How do you grip a surface where greasy leucines sit beside small hydroxyl groups and charged side chains? A binder has to cover the hydrophobic parts without leaving polar groups buried and unpaired. That is the problem posed by this largely helical site on an anti-sigma factor antagonist from a Spirochaetota bacterium.

The target: MKITRKSIDGLVIIKVEGSLVTEHIKQFEKEIYTALEKKNNIIIDFSELSFICSAGLSLLIASHKKAEPKKLKIVITGCSEDIIKLFKLTELDQHLQIKNTIEEARLYISSQ

The starting design, a 71-residue minibinder with three helices: PSPAELERRRQLALRWAGRVRRRGEALRAEGDEAAARALLELASEVLNDPELFMAMGSLPASSGVPDPDAQ

Folding the sequences together gives this model.
């Protein structure tokens, strides 16, 4: 599993590659929470993500809670069909902002 | 939020967790163990700490729709 980060004008792109399992959650949390603390909107790029565990789903929920009072946006992009099914089965697609591409996520963030 | 609104959100979280658990059980019956585990573990986390899902910011009564679960 690999996590990389890019920072652009009040926006941070966090890319997660491989399988996001319990042992990786602390690293992912650190990237998200550091970006929120610095008042950055976040795009999470899951285009090379193959699996996400329950703790990863819980972190996305907690991150949404943390972003909301700060008026910051978290947008998830690039999800595979399997990850989309998981979001739908957990109903997280009704609460999280999910876009197909980074460009669509950037447009959503700028228009809101 | 008011105590009544907090209880409404808590009950929504518990109902949500029940739905996710049932879907996880169905996935396990179909042999999709990885997805089943993710759903069942997430549902268990929320049943033990419903404040996790309460943080998602469900549609409030201010959307113009009366809350059927108003305490």
């Amino acid at each position: 599993m690999k996590i990389t980060r890019k920072s652009i004008d009040g926006l941070v792109i966090i890319k997660v590659e491989g399988s996001l399992v319990t042992e990786h959650i602390k690293q992912f949390e650190k990237e998200i929470y550091t970006a929120l603390e610095k008042k950055n909107n976040i795009i999470i790029d899951f285009s090379e993500l193959s699996f996400i565990c329950s703790a990863g789903l819980s972190l996305l929920i907690a991150s949404h809670k943390k972003a909301e009072p700060k008026k910051l946006k978290i947008v998830i992009t690039g999800c595979s069909e399997d990850i989309i099914k998981l979001f739908k089965l957990t109903e997280l697609d009704q609460h999280l902002q999910i876009k197909n591409t980074i460009e669509e996520a950037r447009l959503y963030i700028s228009s809101q | 939020p008011s105590p009544a609104e907090l209880e409404r959100r808590r009950q929504l979280a518990l109902r949500w967790a029940g739905r996710v658990r049932r879907r996880g059980e169905a996935l396990r019956a179909e042999g999709d163990e990885a997805a089943a585990r993710a759903l069942l573990e997430l549902a268990s986390e929320v049943l033990n700490d419903p404040e996790l899902f309460m943080a998602m910011g469900s549609l409030p009564a201010s959307s113009g729709v009366p809350d059927p679960d108003a305490q």

Every structure and binding outcome here is computed, not measured. Each round mutates the working design, meaning the best binder so far.

Round 1. Is the E41L/E45K/L52P/M56I variant a worse binder than the starting design?

Result: Yes, it is predicted to be far worse. On binder helix 2, E41 and E45 lose the carboxylates that hydrogen bond to target S54 and S58. Helix 3 gains a potentially disruptive proline and loses the methionine lying against target I61, H64 and H95. No reliable binding pose emerges, and the blame cannot be divided.

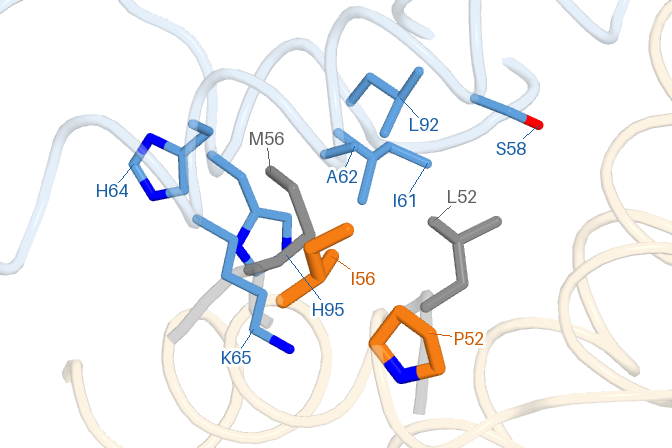
M56I and L52P overlaid on the earlier pose near target S58, I61 and H95, with old side chains gray, new ones orange and target residues blue. Here and below, any dashes link polar atoms that lie close in one sampled model; a bond that most other predictions lack is treated as absent in the text.

Round 2. How does L42W/E45D/A55G look for binding?

Result: Poor; predicted binding deteriorates. On helix 2, the tryptophan keeps leucine's contacts with target L57, S58 and T90 and adds S54 and L92. But binder D45 switches from target S58 to S54, binder E41 loses its hydrogen bond, and the helix 3 glycine lets go of target K65. The extra bulk may disturb the nearby polar pairings.

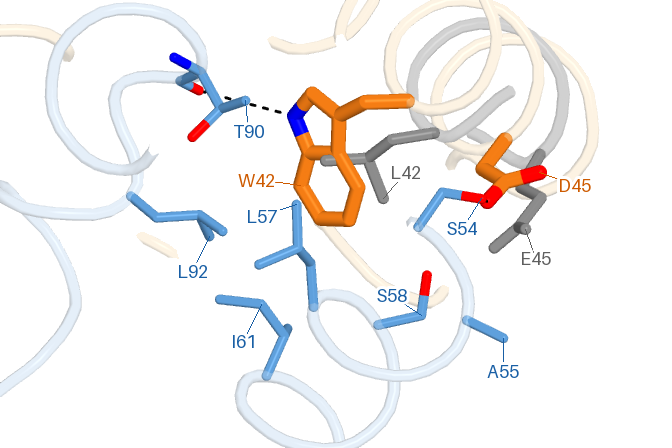
L42W and E45D beside target S54, L57, S58, T90 and L92.

Round 3. Can I order L59A without worrying about losing binding?

Result: Yes, binding is expected to improve. Neither leucine nor alanine at this helix 3 position makes a lasting contact with the target, so the contacts do not explain the gain. L59A joins the working design.

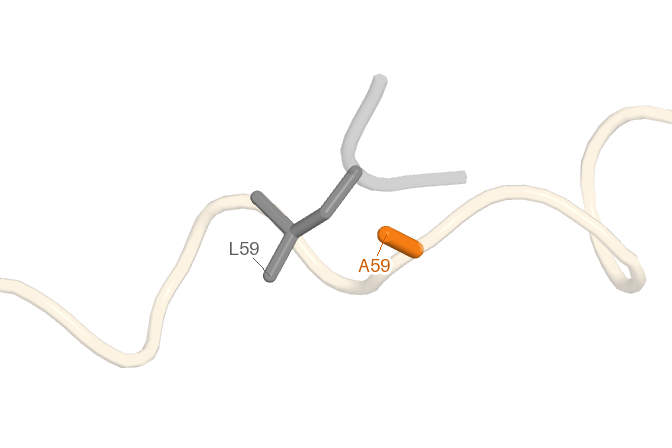
L59A, with no target residue close enough to draw.

Round 4. Should A34G/E41K/P60M be considered a downgrade?

Result: Yes, a large predicted downgrade. Helix 2 loses both its packing from position 34 onto target F51 and its hydrogen bond from position 41 to target S54. The new methionine on helix 3 rests against target H95, and the binder shifts position. That contact seems poor compensation for the losses.

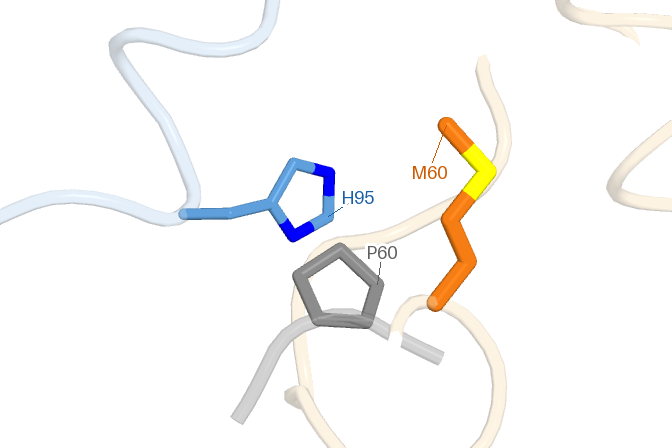
P60M near target H95, with the old binder overlaid on the new pose.

Round 5. If you tried R28E/A29R/A35F, what would you anticipate?

Result: A decline in predicted binding. The two helix 1 positions have no stable target contact before or after, though their charges change. On helix 2, an alanine that grazes target L86 becomes a phenylalanine against target F51 and D82. Binder D67 also ends up near target E91, a possible source of repulsion.

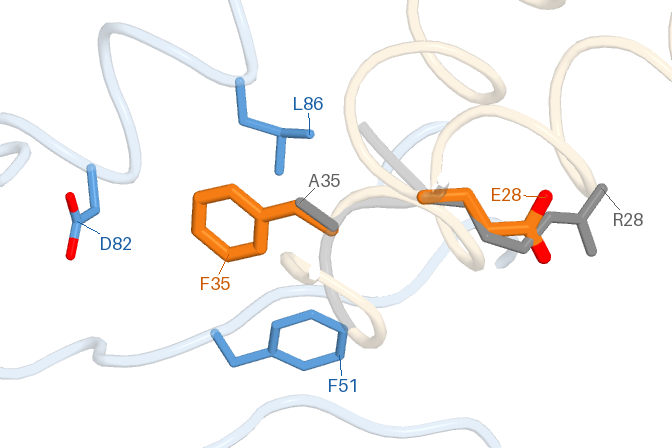
A35F and R28E, shown with target F51, D82 and L86.

Round 6. In which direction does E45K/F53D/S62F push binding?

Result: Sharply downward in the prediction, with no trustworthy pose. Binder E45 gives up its hydrogen-bonding carboxylate at target S58, and binder S62, which only brushes target Q94, becomes bulky. Also on helix 3, F53D puts a charge where a ring covered target I61, probably a costly exchange beside a hydrophobic side chain.

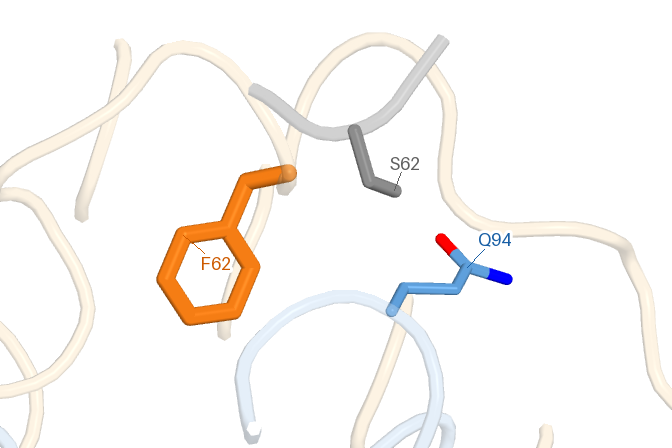
S62F overlaid on the earlier pose near target Q94.

Round 7. Does V20H/L27I/E45T/M56Y bind less well than the working design?

Result: Yes, modelled binding is much worse. All three helices are affected: binder V20 and L27 rest on target T90 and L89, binder E45 bonds to target S58, and binder M56 sits among target I61, L92 and H95. Larger, more polar rings may fit these spots badly, but the variant's placement is too uncertain to tell.

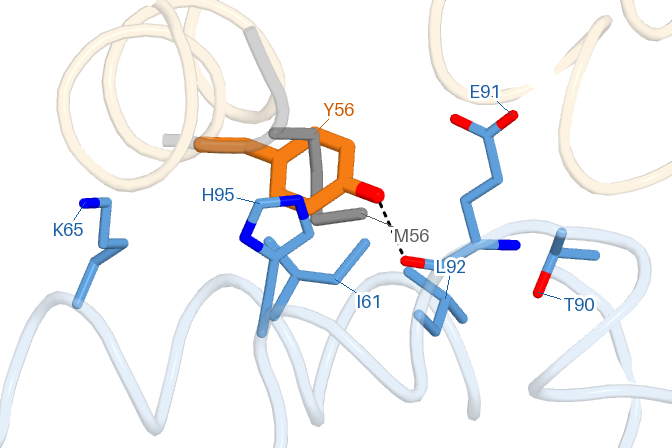
M56Y among target I61, K65, L92 and H95.

Round 8. How does A35F look on its own?

Result: Poor; computed binding weakens. The ring reaches target F51, D82 and L86, where alanine only skimmed L86. The pose shifts, bringing binder L39 onto target L86 and binder L52 onto target I61. In this setting, more contact does not add up to a better design.

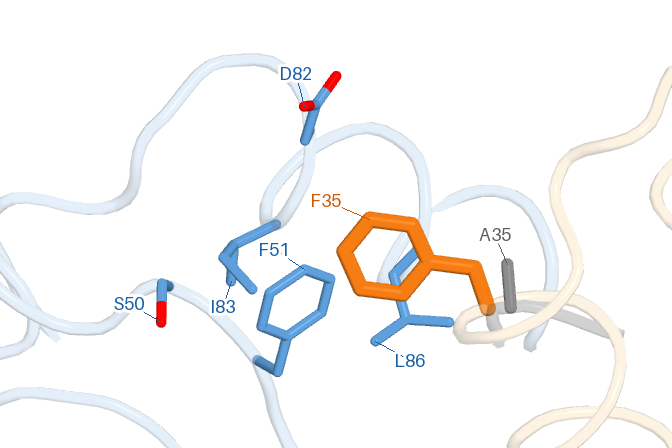
A35F near target F51, D82, I83 and L86.

Round 9. Can I order R23I without risking binding?

Result: No, binding is predicted to drop steeply. From helix 1, R23 forms a salt bridge with target E91, hydrogen bonds to the backbone of target L89 and lies against both. Isoleucine can make neither polar interaction, and no convincing pose remains. As the only mutation, it pins the loss on replacing this arginine.

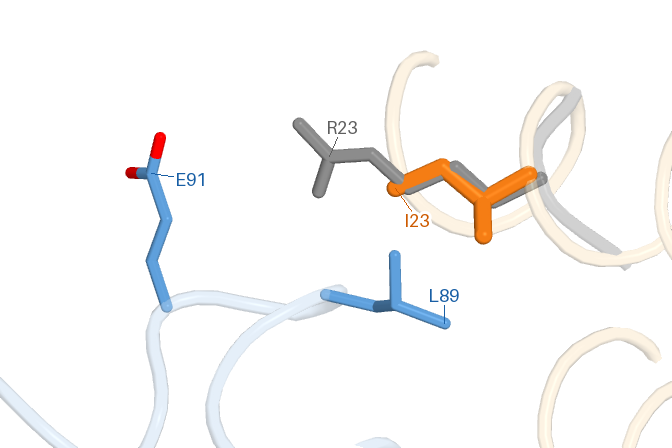
R23I beside target L89 and E91.

Round 10. Would A34K/E45Q/S58V count as a downgrade?

Result: No, a predicted upgrade. On helix 2, K34 keeps alanine's contact with target F51, while Q45 drops the hydrogen bond to target S58. On helix 3, V58 loses serine's faint touch on target H95. The contacts offer no clear explanation, though they suggest the glutamate at 45 is dispensable. All three mutations carry forward.

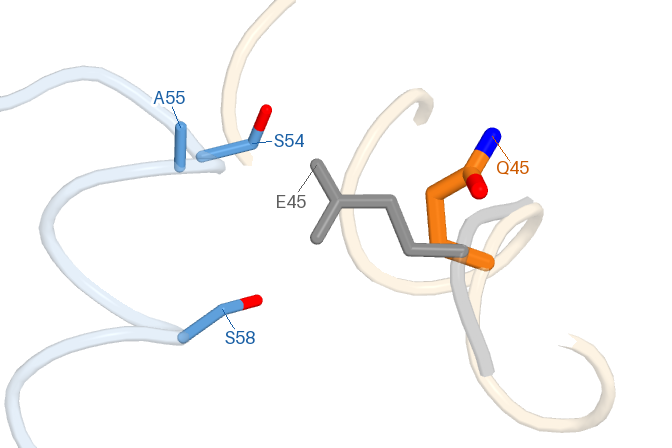
E45Q near target S54, A55 and S58.

Round 11. What would you expect from trying R19A/A38M/E41R?

Result: A severe decline in modelled binding, without a dependable pose. Helix 1 loses the salt bridge from R19 to target E91, and helix 2 reverses the charge of the residue bonded to target S54. Binder A38 sits lightly against target F51, I52 and S54, where methionine may lack room.

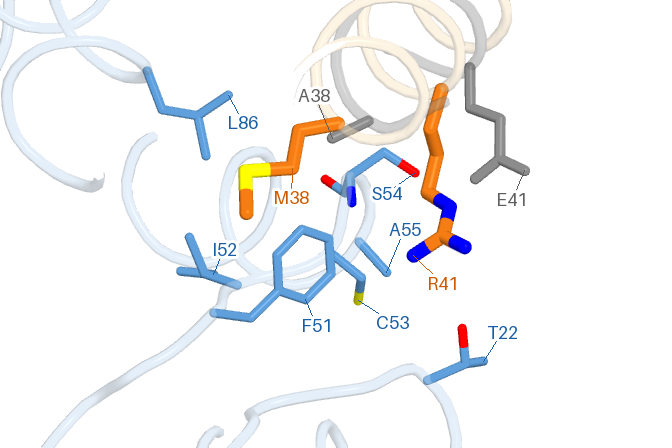
A38M and E41R overlaid on the earlier pose near target F51, I52 and S54.

Round 12. Which way does W16Q/A38S/L39Q/E51W move binding?

Result: Far downward, by prediction, and the binder has no clear placement. Binder W16 normally bonds to the backbone of target T90, while binder L39 covers target L89 and T90. Glutamines probably replace that hydrophobic bulk poorly. The changes at binder A38, near target F51, and binder E51, against target A62, may also contribute.

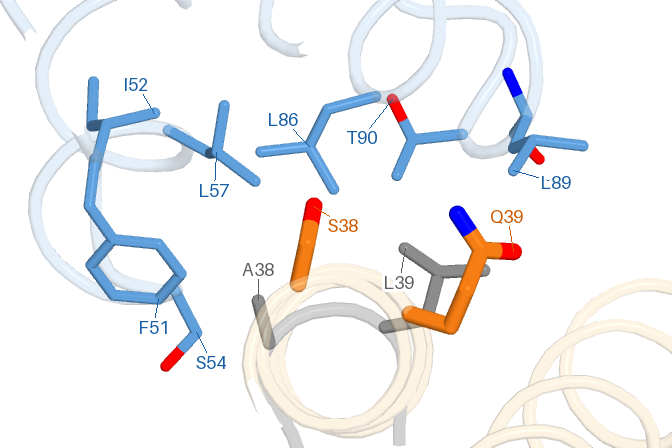
L39Q and A38S overlaid on the earlier pose near target F51, L86, L89 and T90.

Round 13. Is W16R/A38Y/L39Q/M56V worse at binding than the working design?

Result: Yes, it is computed to be far worse, with no reliable pose. Binder W16 and L39 are again stripped from around target T90. Tyrosine may crowd the space by target F51, and valine may be too short to match methionine's reach to target L92 and H95. These effects cannot be separated.

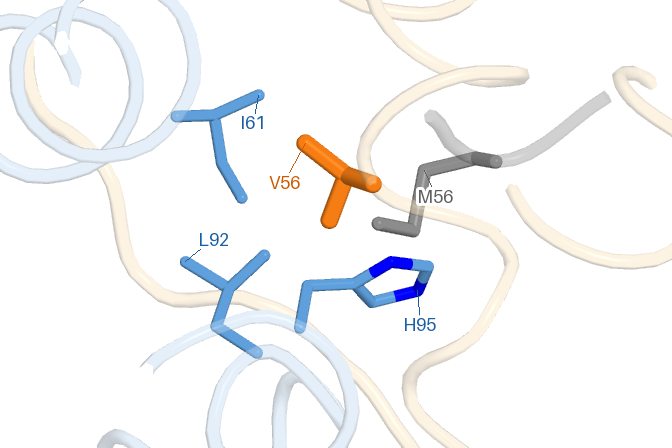
M56V overlaid on the earlier pose near target I61, L92 and H95.

Round 14. How does A35F/A43T/G57A/P60Q look for binding?

Result: Promising: predicted binding improves. Binder F35 now lies against target D82, K85, L86 and L89 rather than F51. On helix 3, Q60 trades proline's packing for a hydrogen bond to target H95, which also gains a backbone hydrogen bond with binder A59. Binder T43 and A57 make no stable target contact, and binder L27 and M56 lose packing. Since A35F hurt alone, its value probably depends on the surrounding sequence. All four mutations are kept.

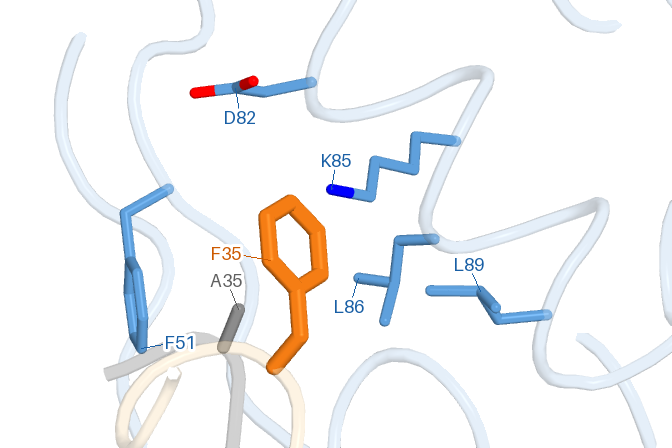
A35F with target F51, D82, K85, L86 and L89.

Round 15. Can I order L12R/A13V/R21Q without fear of losing binding?

Result: Yes, the prediction is that binding improves. None of these helix 1 positions had a lasting target contact, and now only R12 grazes target H95. On helix 3, M54 and V58 meet target K65 and M56 regains target L92, while the hydrogen bonds from binder A59 and Q60 disappear. The benefit may be indirect. All three enter the working design.

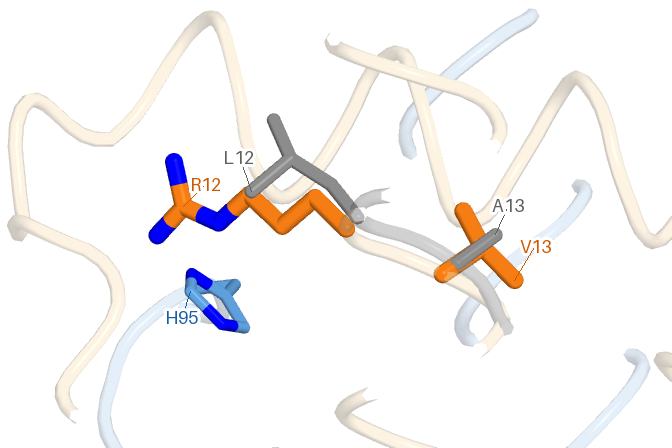
L12R and A13V, shown with target H95.

Round 16. Should we regard M54R as a downgrade?

Result: No, essentially a lateral move in predicted binding. Methionine on helix 3 leans on target K65, whereas the like-charged arginine hardly reaches it. That packing appears to matter little, and the working design keeps M54.

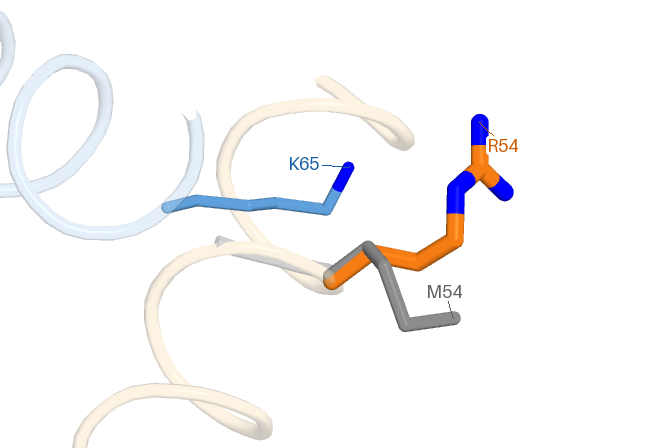
M54R beside target K65.

The best design overall comes from round 15. It combines the mutations of rounds 3, 10, 14 and 15, has a confidently modelled interface, and is predicted to bind far better than the start.

Its sequence: PSPAELERRRQRVLRWAGRVQRRGEALRAEGDEKFARALLELTSQVLNDPELFMAMAVAQASSGVPDPDAQ

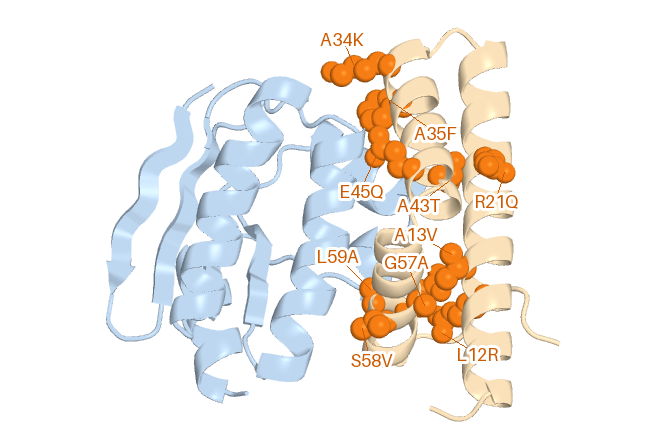
The final complex, with the target pale blue, the binder pale orange and side chains that differ from the start as orange spheres.

So what does this target want? The predictions favor a mixed polar and hydrophobic grip on target L89, T90 and E91. Binder R19 and R23 pair with the glutamate, binder W16 and R23 bond to the target backbone, and binder V20, L39 and L42 pack around the threonine. The evidence is cleanest for R23, since the others change only in groups.

Along helix 2, the predictions favor E41 and a neutral, polar Q45 facing target S54 and S58; in the final model Q45 bonds to both. They also favor a small residue at binder position 38, and F35 only in a context where it reaches target K85 and L89. Helix 3 offers hydrophobic A55 and M56 to target I61, with Q60 and S63 at target H95.

The changes to avoid, by these predictions, are removing the arginines facing target E91, swapping hydrophobic interface residues for polar ones, placing positive charge at binder positions 41 or 45, and adding bulk merely to touch more of the target.